Q: The target is an effector binding domain-containing protein from Poseidonibacter lekithochrous, possibly a single domain of it, and the binder is a nanobody.

Target: MIKILIFLILYTYSNALEFNFKQTALDEFEIKGFSKAIVYKTKEDRDNQIAKLWEKLFSSNNFSVKKSKDKKLYVVYTNYKKNSFDCFIGIKSDLKIKNFESKLIKDSKYQRGILKYEQNLNMSDIWDEIQKEKVNRNFKTDIEEYRLFDLSKSKYDVTIYLSSK

Starting design: QVQLVESGGGLVQAGGSLRLSCAASGRTFLISIYGWFRQAPGKERESVAAINIIFEGTHYADSVKGRFTISRDNSKNTVYLQMNSLKPEDTAVYYCAAILWLPYLRDENPDYWGQGTQVTVSS

Co-folded model of the target and the binder:
């Protein structure tokens, strides 16, 4: 019992979140997609609104990852308030895409961390763990970047950028 | 919230061809991956082919490379498995599966499966 429990804990921790945040800079870039000013009372309400924004992106007839500069998906969080923030979901692109919103992300310094996203990991739980990190943040712009790296096992990494001074 | 229905199975002679279809309904816009799996009697279910809708790529098991092709129609609701140069060892129940893009929803089942369709390859 104890030996099996310790093994499961170690296995879980070997796959647990390890961010290793390091300072970096990003040049200015433009993302194309859809946004929502998310106002919420619960984590579930917040998360459902984010999920609907993903659904809106994927259901658009004009969406294609081939229109992206890097074949990655982006979520950008700005305008943080007590129980609200602005959320933009889209792709990096210089193209004008019909019916897509455009947002310019100005050059800035970030704390950058990489996480191997596995099926069934929940980004809400990931953000709860990020809030425990002792990193230099200014809370102006936070970014999730999704890159597929193993198609055969549906594995992607998630790079987190936390804007910093 | 997703239903998958396979069709197109049947009996075929070795060297022949068959095309399986998987029709998806429900919340299909969140499907990130369609997969074809197969299970022969007395064997474990194995991955055959997969197509990633969001990142646009395909994967095949070594045993079917060059013979099988996974594809999707323009409606995004139907996925096909074209099976050419069939061999008796391809005999199995073939299952369609879908994985949803759910990075923020913990309570939803990310994996959905069809009922399966029998493929029998005779000598």
């Amino acid at each position: 019992m104890i030996k099996i429990l310790i093994f499961l804990i170690l296995y879980t921790y070997s796959n647990a979140l390890e961010f290793n945040f390091k300072q970096t800079a990003l040049d200015e870039f433009e993302i194309k997609g859809f946004s929502k000013a998310i106002v919420y009372k619960t984590k579930e309400d917040r998360d459902n609104q984010i999920a609907k924004l993903w659904e809106k992106l994927f259901s658009s007839n004009n969406f294609s990852v081939k229109k992206s500069k890097d074949k990655k998906l982006y979520v950008v969080y700005t305008n943080y308030k007590k129980n609200s923030f602005d959320c933009f979901i889209g792709i990096k692109s210089d193209l004008k895409i019909k019916n897509f919103e455009s947002k310019l992300i100005k050059d800035s310094k970030y704390q950058r961390g990489i996480l191997k996203y596995e099926q069934n990991l929940n980004m809400s739980d990931i953000w709860d763990e990020i809030q425990k990190e002792k990193v230099n943040r200014n809370f102006k712009t936070d970014i999730e970047e999704y890159r597929l790296f193993d198609l055969s096992k549906s594995k992607y990494d998630v790079t987190i950028y936390l804007s910093s001074k | 919230q997703v239903q998958l229905v396979e069709s197109g199975g049947g009996l075929v002679q070795a060297g022949g061809s068959l095309r399986l279809s998987c029709a998806a309904s429900g919340r299909t816009f969140l499907i990130s991956i369609y997969g074809w799996f197969r299970q022969a009697p007395g064997k474990e279910r194995e991955s055959v082919a997969a197509i990633n809708i969001i990142f646009e790529g395909t994967h095949y098991a070594d045993s079917v490379k060059g013979r099988f092709t996974i594809s999707r129609d323009n409606s995004k609701n139907t996925v096909y498995l074209q099976m050419n140069s069939l061999k008796p060892e391809d005999t199995a129940v073939y299952y369609c599966a879908a994985i949803l893009w759910l990075p923020y929803l913990r309570d939803e089942n990310p994996d959905y499966w069809g009922q399966g369709t029998q493929v029998t390859v005779s000598s």

How does the starting design sit?

A: All three of its binding loops reach the target. Structures and outcomes here are computed by a model, not measured in an assay. Numbering runs sequentially along each chain rather than following an antibody scheme.

In the binder's CDR1, Arg27 forms a salt bridge with target Glu55, while Phe29 and Leu30 lie against the same helix. In CDR2, Phe55 sits among target Leu73, Tyr146, Leu148 and Tyr156, and the binder's Glu56 pairs with target Lys66. In CDR3, Trp101 covers an overlapping hydrophobic patch that includes target Trp54 and Phe58.

Q: Trial 1 makes the binder edits Asn52→Asp and Pro103→Gly. What happens?

A: Predicted binding is stronger, and both edits are carried forward. Asp52 keeps the contact with target Leu151 and adds a hydrogen bond to target Tyr156, whose hydroxyl suits a carboxylate. Gly103 gives up proline's packing against target Trp54 and its backbone hydrogen bond with target Met123. The binder shifts, bringing its Ile33 and Ala50 onto target Leu151. Neither edit can be credited alone.

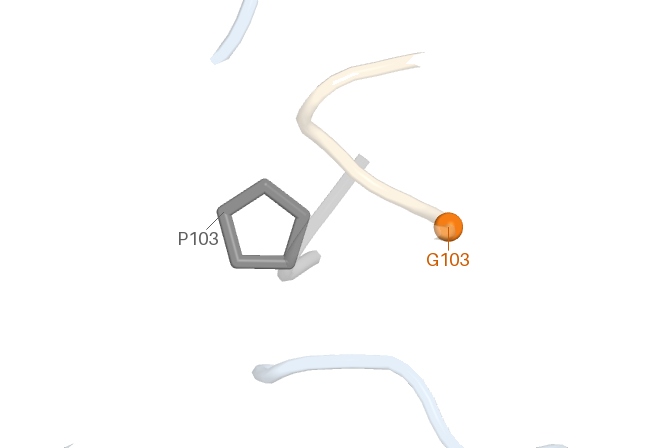
Pro103→Gly, with the old binder laid onto the new pose, the old side chain gray and the new orange; target residues, otherwise blue, are too distant to draw. Throughout, dashed lines are the polar contacts of just the one model drawn; only those that persist from model to model count as bonds in the text.

Q: What about Asp52→Trp with Leu102→Val in trial 2?

A: The design is predicted to bind far worse than the best design so far. It has no reliable placement, so there are no new contacts to interpret. Leu102 has no lasting contact to lose, whereas Asp52 bonds to target Tyr156. Tryptophan may fit poorly there, but that is an inference.

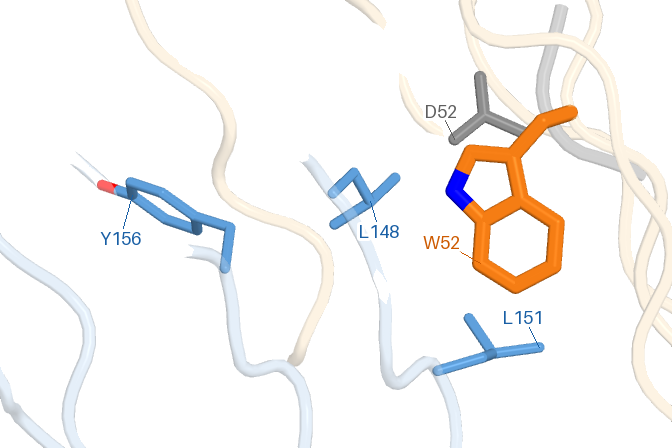
Asp52→Trp beside target Leu148, Leu151 and Tyr156.

Q: How does Phe29→Ala fare in trial 3?

A: Computed binding goes up, making this the best design so far. Phenylalanine rests against target Ser59, while alanine only grazes target Glu55, Phe58 and Ser59. The binder's neighbouring Leu30 gains a contact with target Trp54, so removing the ring plausibly lets CDR1 settle against the helix.

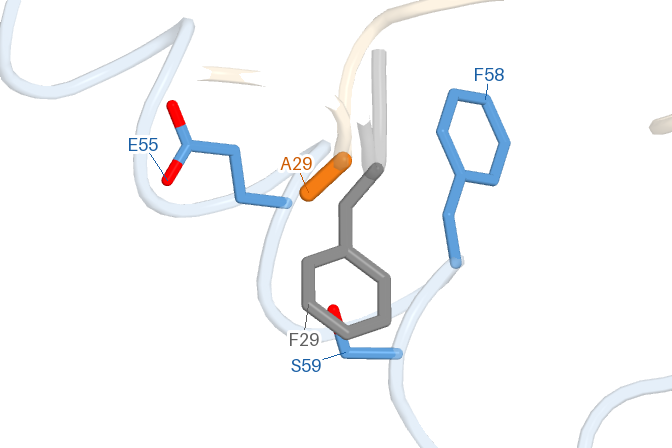
Phe29→Ala with target Glu55, Phe58 and Ser59.

Q: Trial 4 combines Asp52→Ser and Leu102→Pro. What follows?

A: Predicted binding is about the same, and neither edit is kept. Ser52 still meets target Leu151 but loses target Leu148 and the hydrogen bond to target Tyr156. Pro102 brushes target Tyr146 in a shifted pose. That hydrogen bond therefore seems dispensable, at least in this pairing.

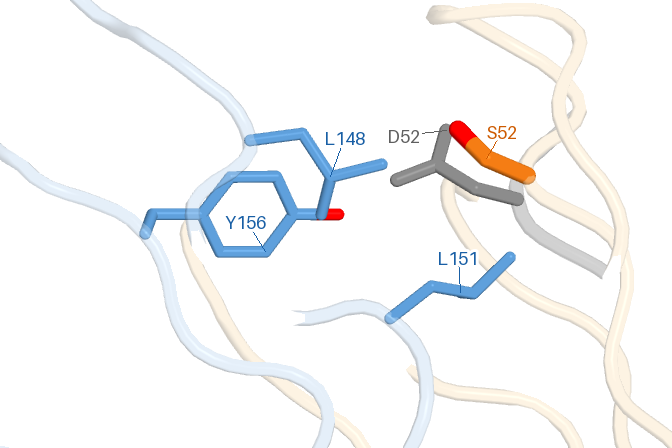
Asp52→Ser near target Leu148, Leu151 and Tyr156.

Q: And Phe55→Ile with Arg106→Ala in trial 5?

A: Computed binding goes down sharply. Isoleucine retains target Leu73, Leu148 and Tyr156 but misses target Tyr146 and Arg147, which the ring reaches. The binder's Glu56 also loses its hydrogen bond to target Ser64. Position 106 hardly touches target Asn122 either way, so the lost ring is the likelier cause.

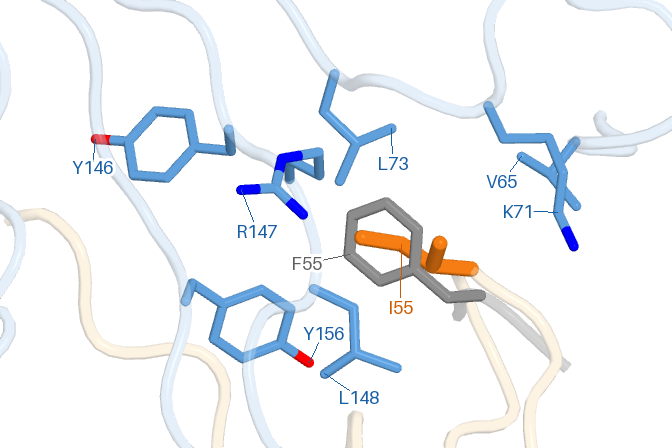
Phe55→Ile among target Leu73, Tyr146, Arg147, Leu148 and Tyr156.

Q: What do Ala29→Trp and Phe55→His do in trial 6?

A: Predicted binding is far weaker. No dependable pose emerges, leaving only chemical reasoning. Tryptophan restores bulk where trimming it helps, and histidine puts a more polar ring into a largely hydrophobic patch. Either could be responsible.

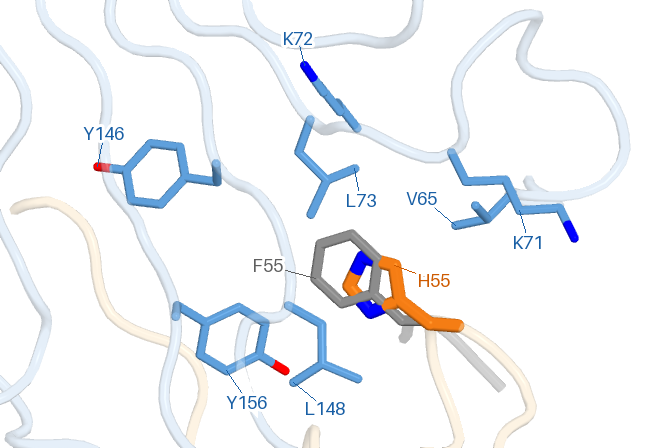
Phe55→His with target Leu73, Tyr146, Leu148 and Tyr156.

Q: Trial 7 brings Ser32→Pro and Asp52→Glu. How does it compare?

A: It is predicted to bind much worse. Glu52 keeps the charge and the contact with target Leu151, but loses target Leu148 and the bond to target Tyr156 as the binder moves. Pro32 loses serine's light touch on that tyrosine. The longer acid may be misplaced, or proline may distort CDR1.

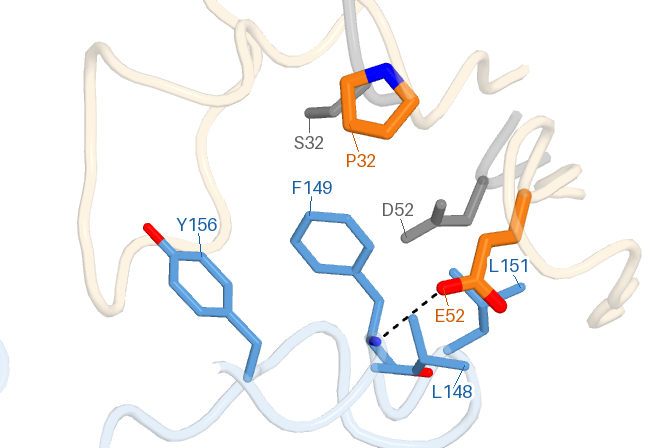
Asp52→Glu and Ser32→Pro near target Leu148, Phe149, Leu151 and Tyr156.

Q: What comes of Arg27→Lys and Asp52→Trp in trial 8?

A: There is a large drop in computed binding. Lys27, though still positive, loses the salt bridge to target Glu55. Trp52 spreads over target Leu148, Leu151, Ser154 and Tyr156 without aspartate's hydrogen bond, and the binder's Ile33 and Ala50 come off target Leu151. The big ring may displace its neighbours, though its effect is not isolated.

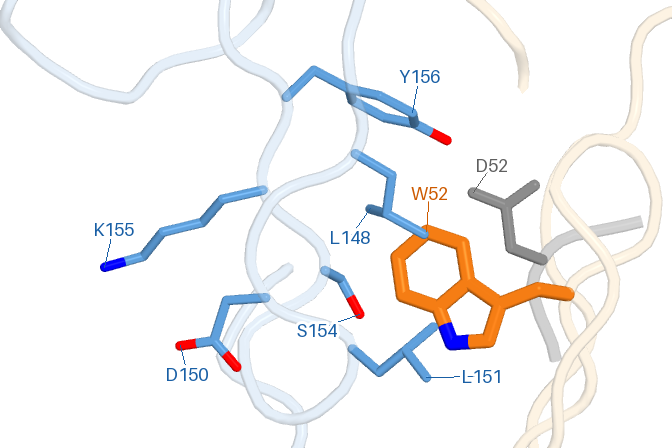
Asp52→Trp among target Leu148, Leu151, Ser154 and Tyr156.

Q: Trial 9 is Glu56→Ala alone. What is the result?

A: Predicted binding is weaker. Glutamate hydrogen-bonds to target Ser64 and forms a salt bridge with target Lys66, and alanine can do neither. The shifted binder picks up CDR3 contacts with target Leu115 and Lys153, but these apparently do not make up the loss.

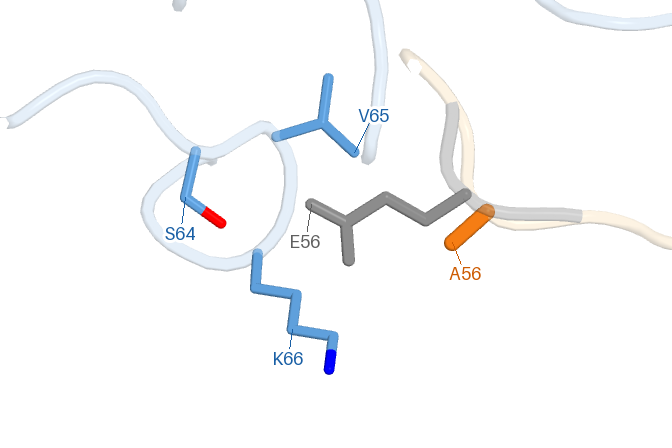
Glu56→Ala beside target Ser64, Val65 and Lys66.

Q: And Tyr104→Pro in trial 10?

A: Computed binding holds about level, so tyrosine stays. In the best design so far it leans on target Ile50, while proline only skims target Leu121. The pose adjusts and the binder's Leu102 meets target Trp54, which may compensate.

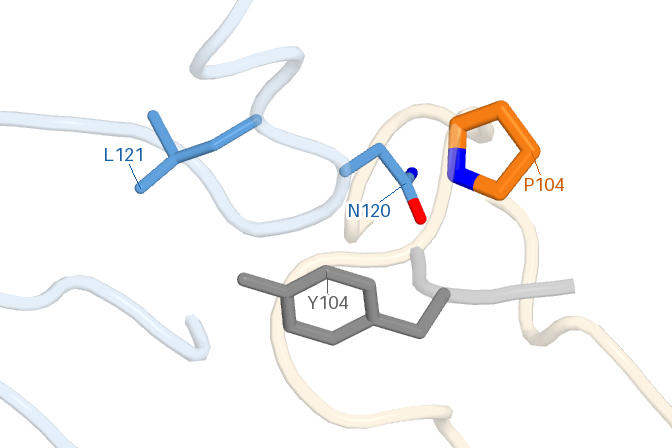
Tyr104→Pro near target Asn120 and Leu121, with the old binder laid onto the new pose.

Q: What does Arg27→Tyr do in trial 11?

A: The design is predicted to bind about as well, and arginine remains. Tyrosine replaces the salt bridge to target Glu55 with a hydrogen bond and packing against the same residue. Engaging that glutamate seems to matter more than carrying a positive charge.

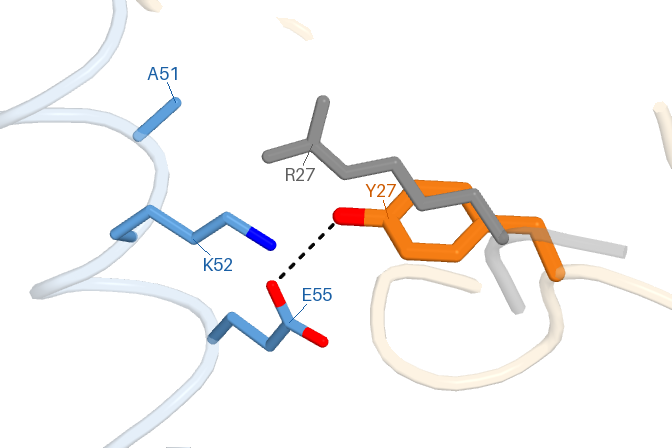
Arg27→Tyr with target Ala51, Lys52 and Glu55.

Q: Trial 12 pairs Phe55→Asn with Arg106→Gln. How does that go?

A: Predicted binding is much weaker. Small, polar Asn55 makes only glancing contact with target Val65 and Leu148, and the binder's Asp52 and Glu56 lose their hydrogen bonds. Position 106 stays at the margin of the interface. This suggests that Phe55 both fills its patch and steadies the rest of CDR2.

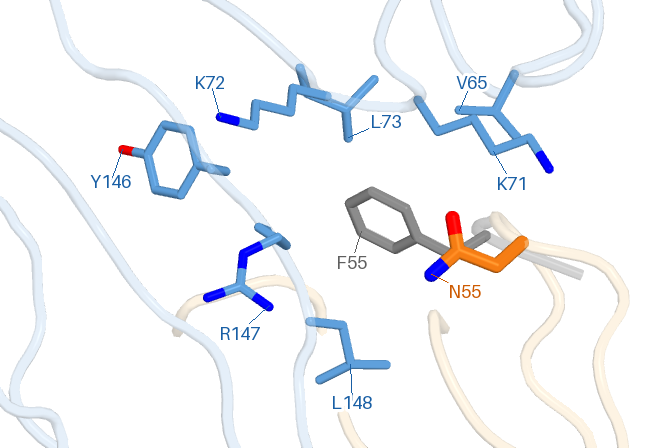
Phe55→Asn among target Val65, Leu73, Tyr146, Arg147 and Leu148.

Q: What about Leu30→Asp and Leu102→Pro in trial 13?

A: Computed binding goes down steeply. Leu30 lies against target Trp54 and Glu55, whereas aspartate puts a negative charge beside that glutamate. Pro102 again brushes target Tyr146. Since the same proline is tolerated in trial 4's pairing, repulsion and lost packing at position 30 are the more likely explanation.

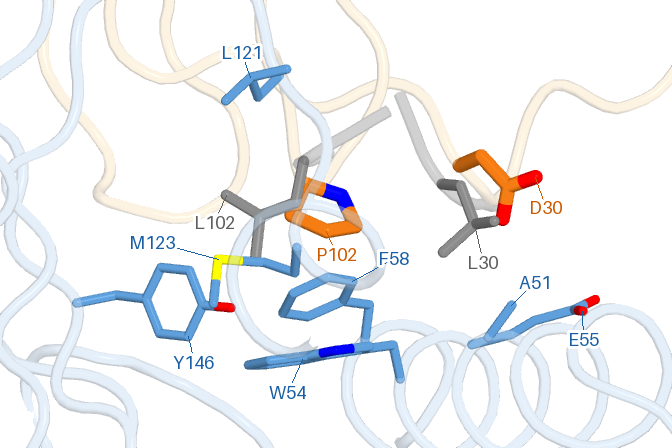
Leu30→Asp and Leu102→Pro with target Trp54, Glu55, Phe58 and Tyr146.

Q: How does Leu102→Arg fare in trial 14?

A: Predicted binding is essentially unchanged, and the edit is not kept. Neither side chain holds a lasting contact with the target, which may explain the tolerance. The binder does shift, taking its Tyr104 off target Ile50.

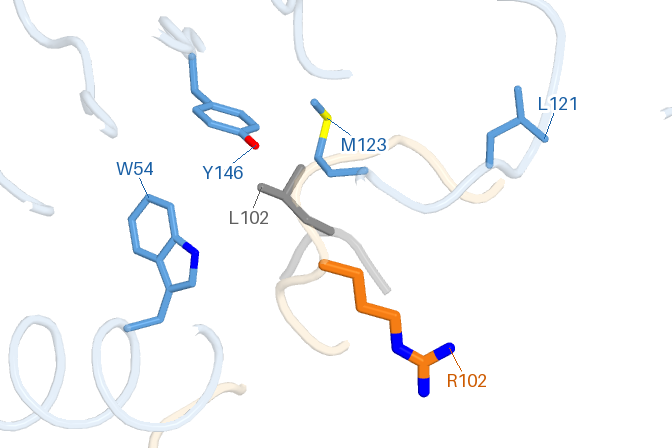
Leu102→Arg near target Trp54, Leu121, Met123 and Tyr146.

Q: Trial 15 makes Leu30→Trp and Arg106→Glu. What happens?

A: This design is predicted to bind worse. Trp30 keeps leucine's contacts with target Trp54 and Glu55 and adds target Ala51. Glu106 trades a faint contact with target Asn122 for a place near target Glu44, another negative charge. Repulsion there or bulk at position 30 could account for the loss.

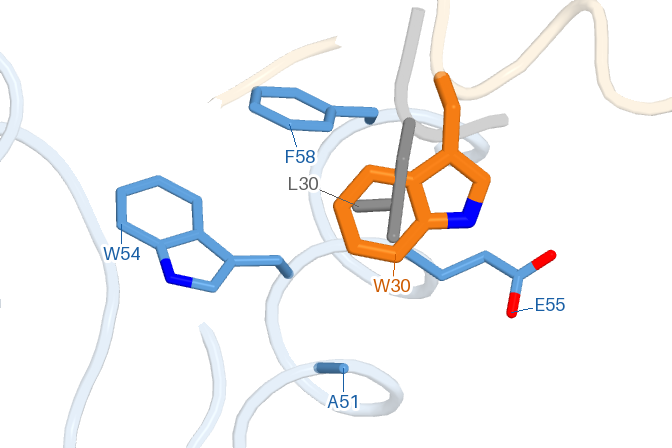
Leu30→Trp beside target Ala51, Trp54, Glu55 and Phe58.

Q: And Trp101→Leu with Tyr104→Phe in trial 16?

A: The pair leaves predicted binding far weaker. Leu101 keeps target Phe58 and Tyr156 but no longer reaches target Trp54, Leu73 or Tyr146. Phe104 exchanges packing against target Ile50 for scattered light contacts. Because position 104 tolerates even proline, losing tryptophan's broad ring is the probable cause.

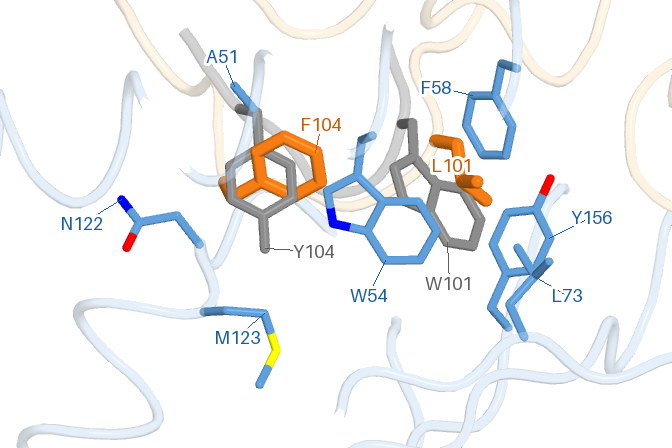
Trp101→Leu and Tyr104→Phe with target Trp54, Phe58, Leu73, Met123 and Tyr156.

Q: What do Tyr104→Arg and Arg106→Lys give in trial 17?

A: Computed binding barely changes, so the best design so far stands. In a shifted pose, Arg104 forms a salt bridge with target Asp125 in place of tyrosine's contact with target Ile50, and Lys106 has no steady partner. The new charge pair may only offset what is given up.

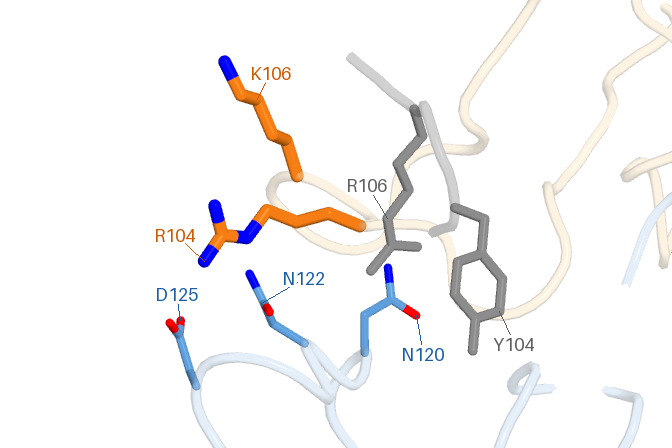
Tyr104→Arg and Arg106→Lys near target Asn120, Asn122 and Asp125, with the old binder laid onto the new pose.

Q: Trial 18 combines Gly57→Glu and Ile99→Lys. How does it compare?

A: It is predicted to bind better, and both edits are kept. Where glycine only grazes target Leu151, Glu57 forms a salt bridge with target Lys71 and lies against target Leu148. Lys99 firms up a slight contact with target Ser154. As the pose shifts, the binder's Leu105 gains a backbone hydrogen bond with target Leu121, and its Glu108 meets target Lys153. Charge pairing and longer reach may both help, but the edits are not separated.

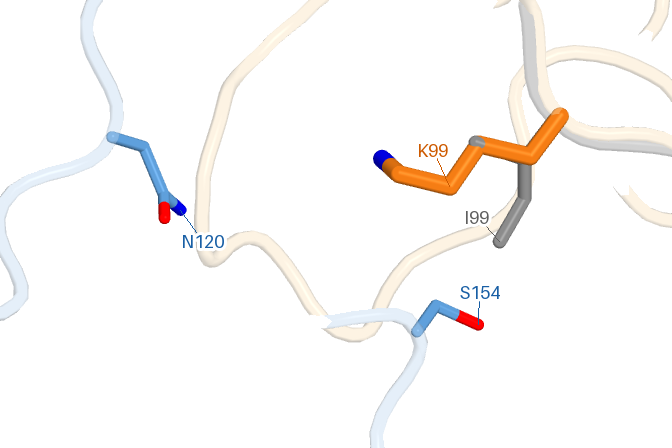
Ile99→Lys beside target Asn120 and Ser154.

Q: Which design is best overall?

A: The one from trial 18, carrying Phe29→Ala, Asn52→Asp, Gly57→Glu, Ile99→Lys and Pro103→Gly. Its predicted binding is far stronger than the starting design's, and its interface is modelled with confidence.

Final design: QVQLVESGGGLVQAGGSLRLSCAASGRTALISIYGWFRQAPGKERESVAAIDIIFEETHYADSVKGRFTISRDNSKNTVYLQMNSLKPEDTAVYYCAAKLWLGYLRDENPDYWGQGTQVTVSS

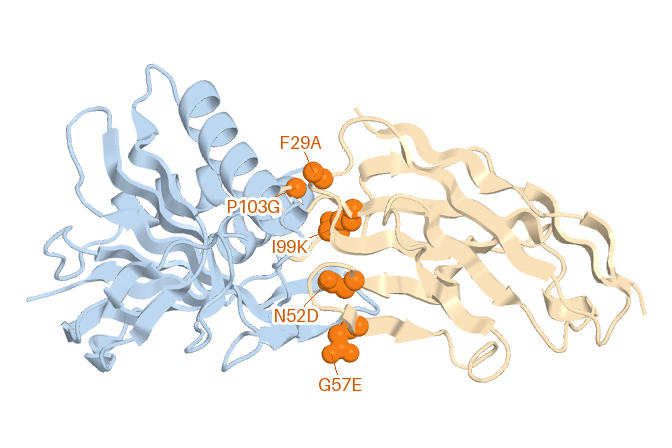
The whole final complex, target pale blue and binder pale orange, with side chains that differ from the start as orange spheres.

Q: What does this target want from a binder?

A: The predictions favor large aromatics at binder positions 55 and 101. Phenylalanine and tryptophan there cover the hydrophobic surface around target Trp54, Phe58, Leu73, Leu148 and Tyr156. Every smaller or more polar replacement comes with far weaker predicted binding, though always alongside another edit.

Around that core, they favor acids in CDR2: Glu56 facing target Ser64 and Lys66 and, on evidence from paired edits, Glu57 facing target Lys71. Binder position 52 appears to suit a short polar side chain such as aspartate or serine. In CDR1, they favor arginine or tyrosine at 27 to engage target Glu55, a small residue at 29 and leucine at 30. The binder's Lys99 and Gly103 belong to favorable pairs, while its positions 102 and 104 tolerate varied chemistry.

The predictions argue against shrinking the aromatic core or stripping the acid from binder position 56. They also suggest avoiding bulk at 29, long or bulky side chains at 52, and acids at 30 or 106, where they approach target Glu55 and Glu44 respectively.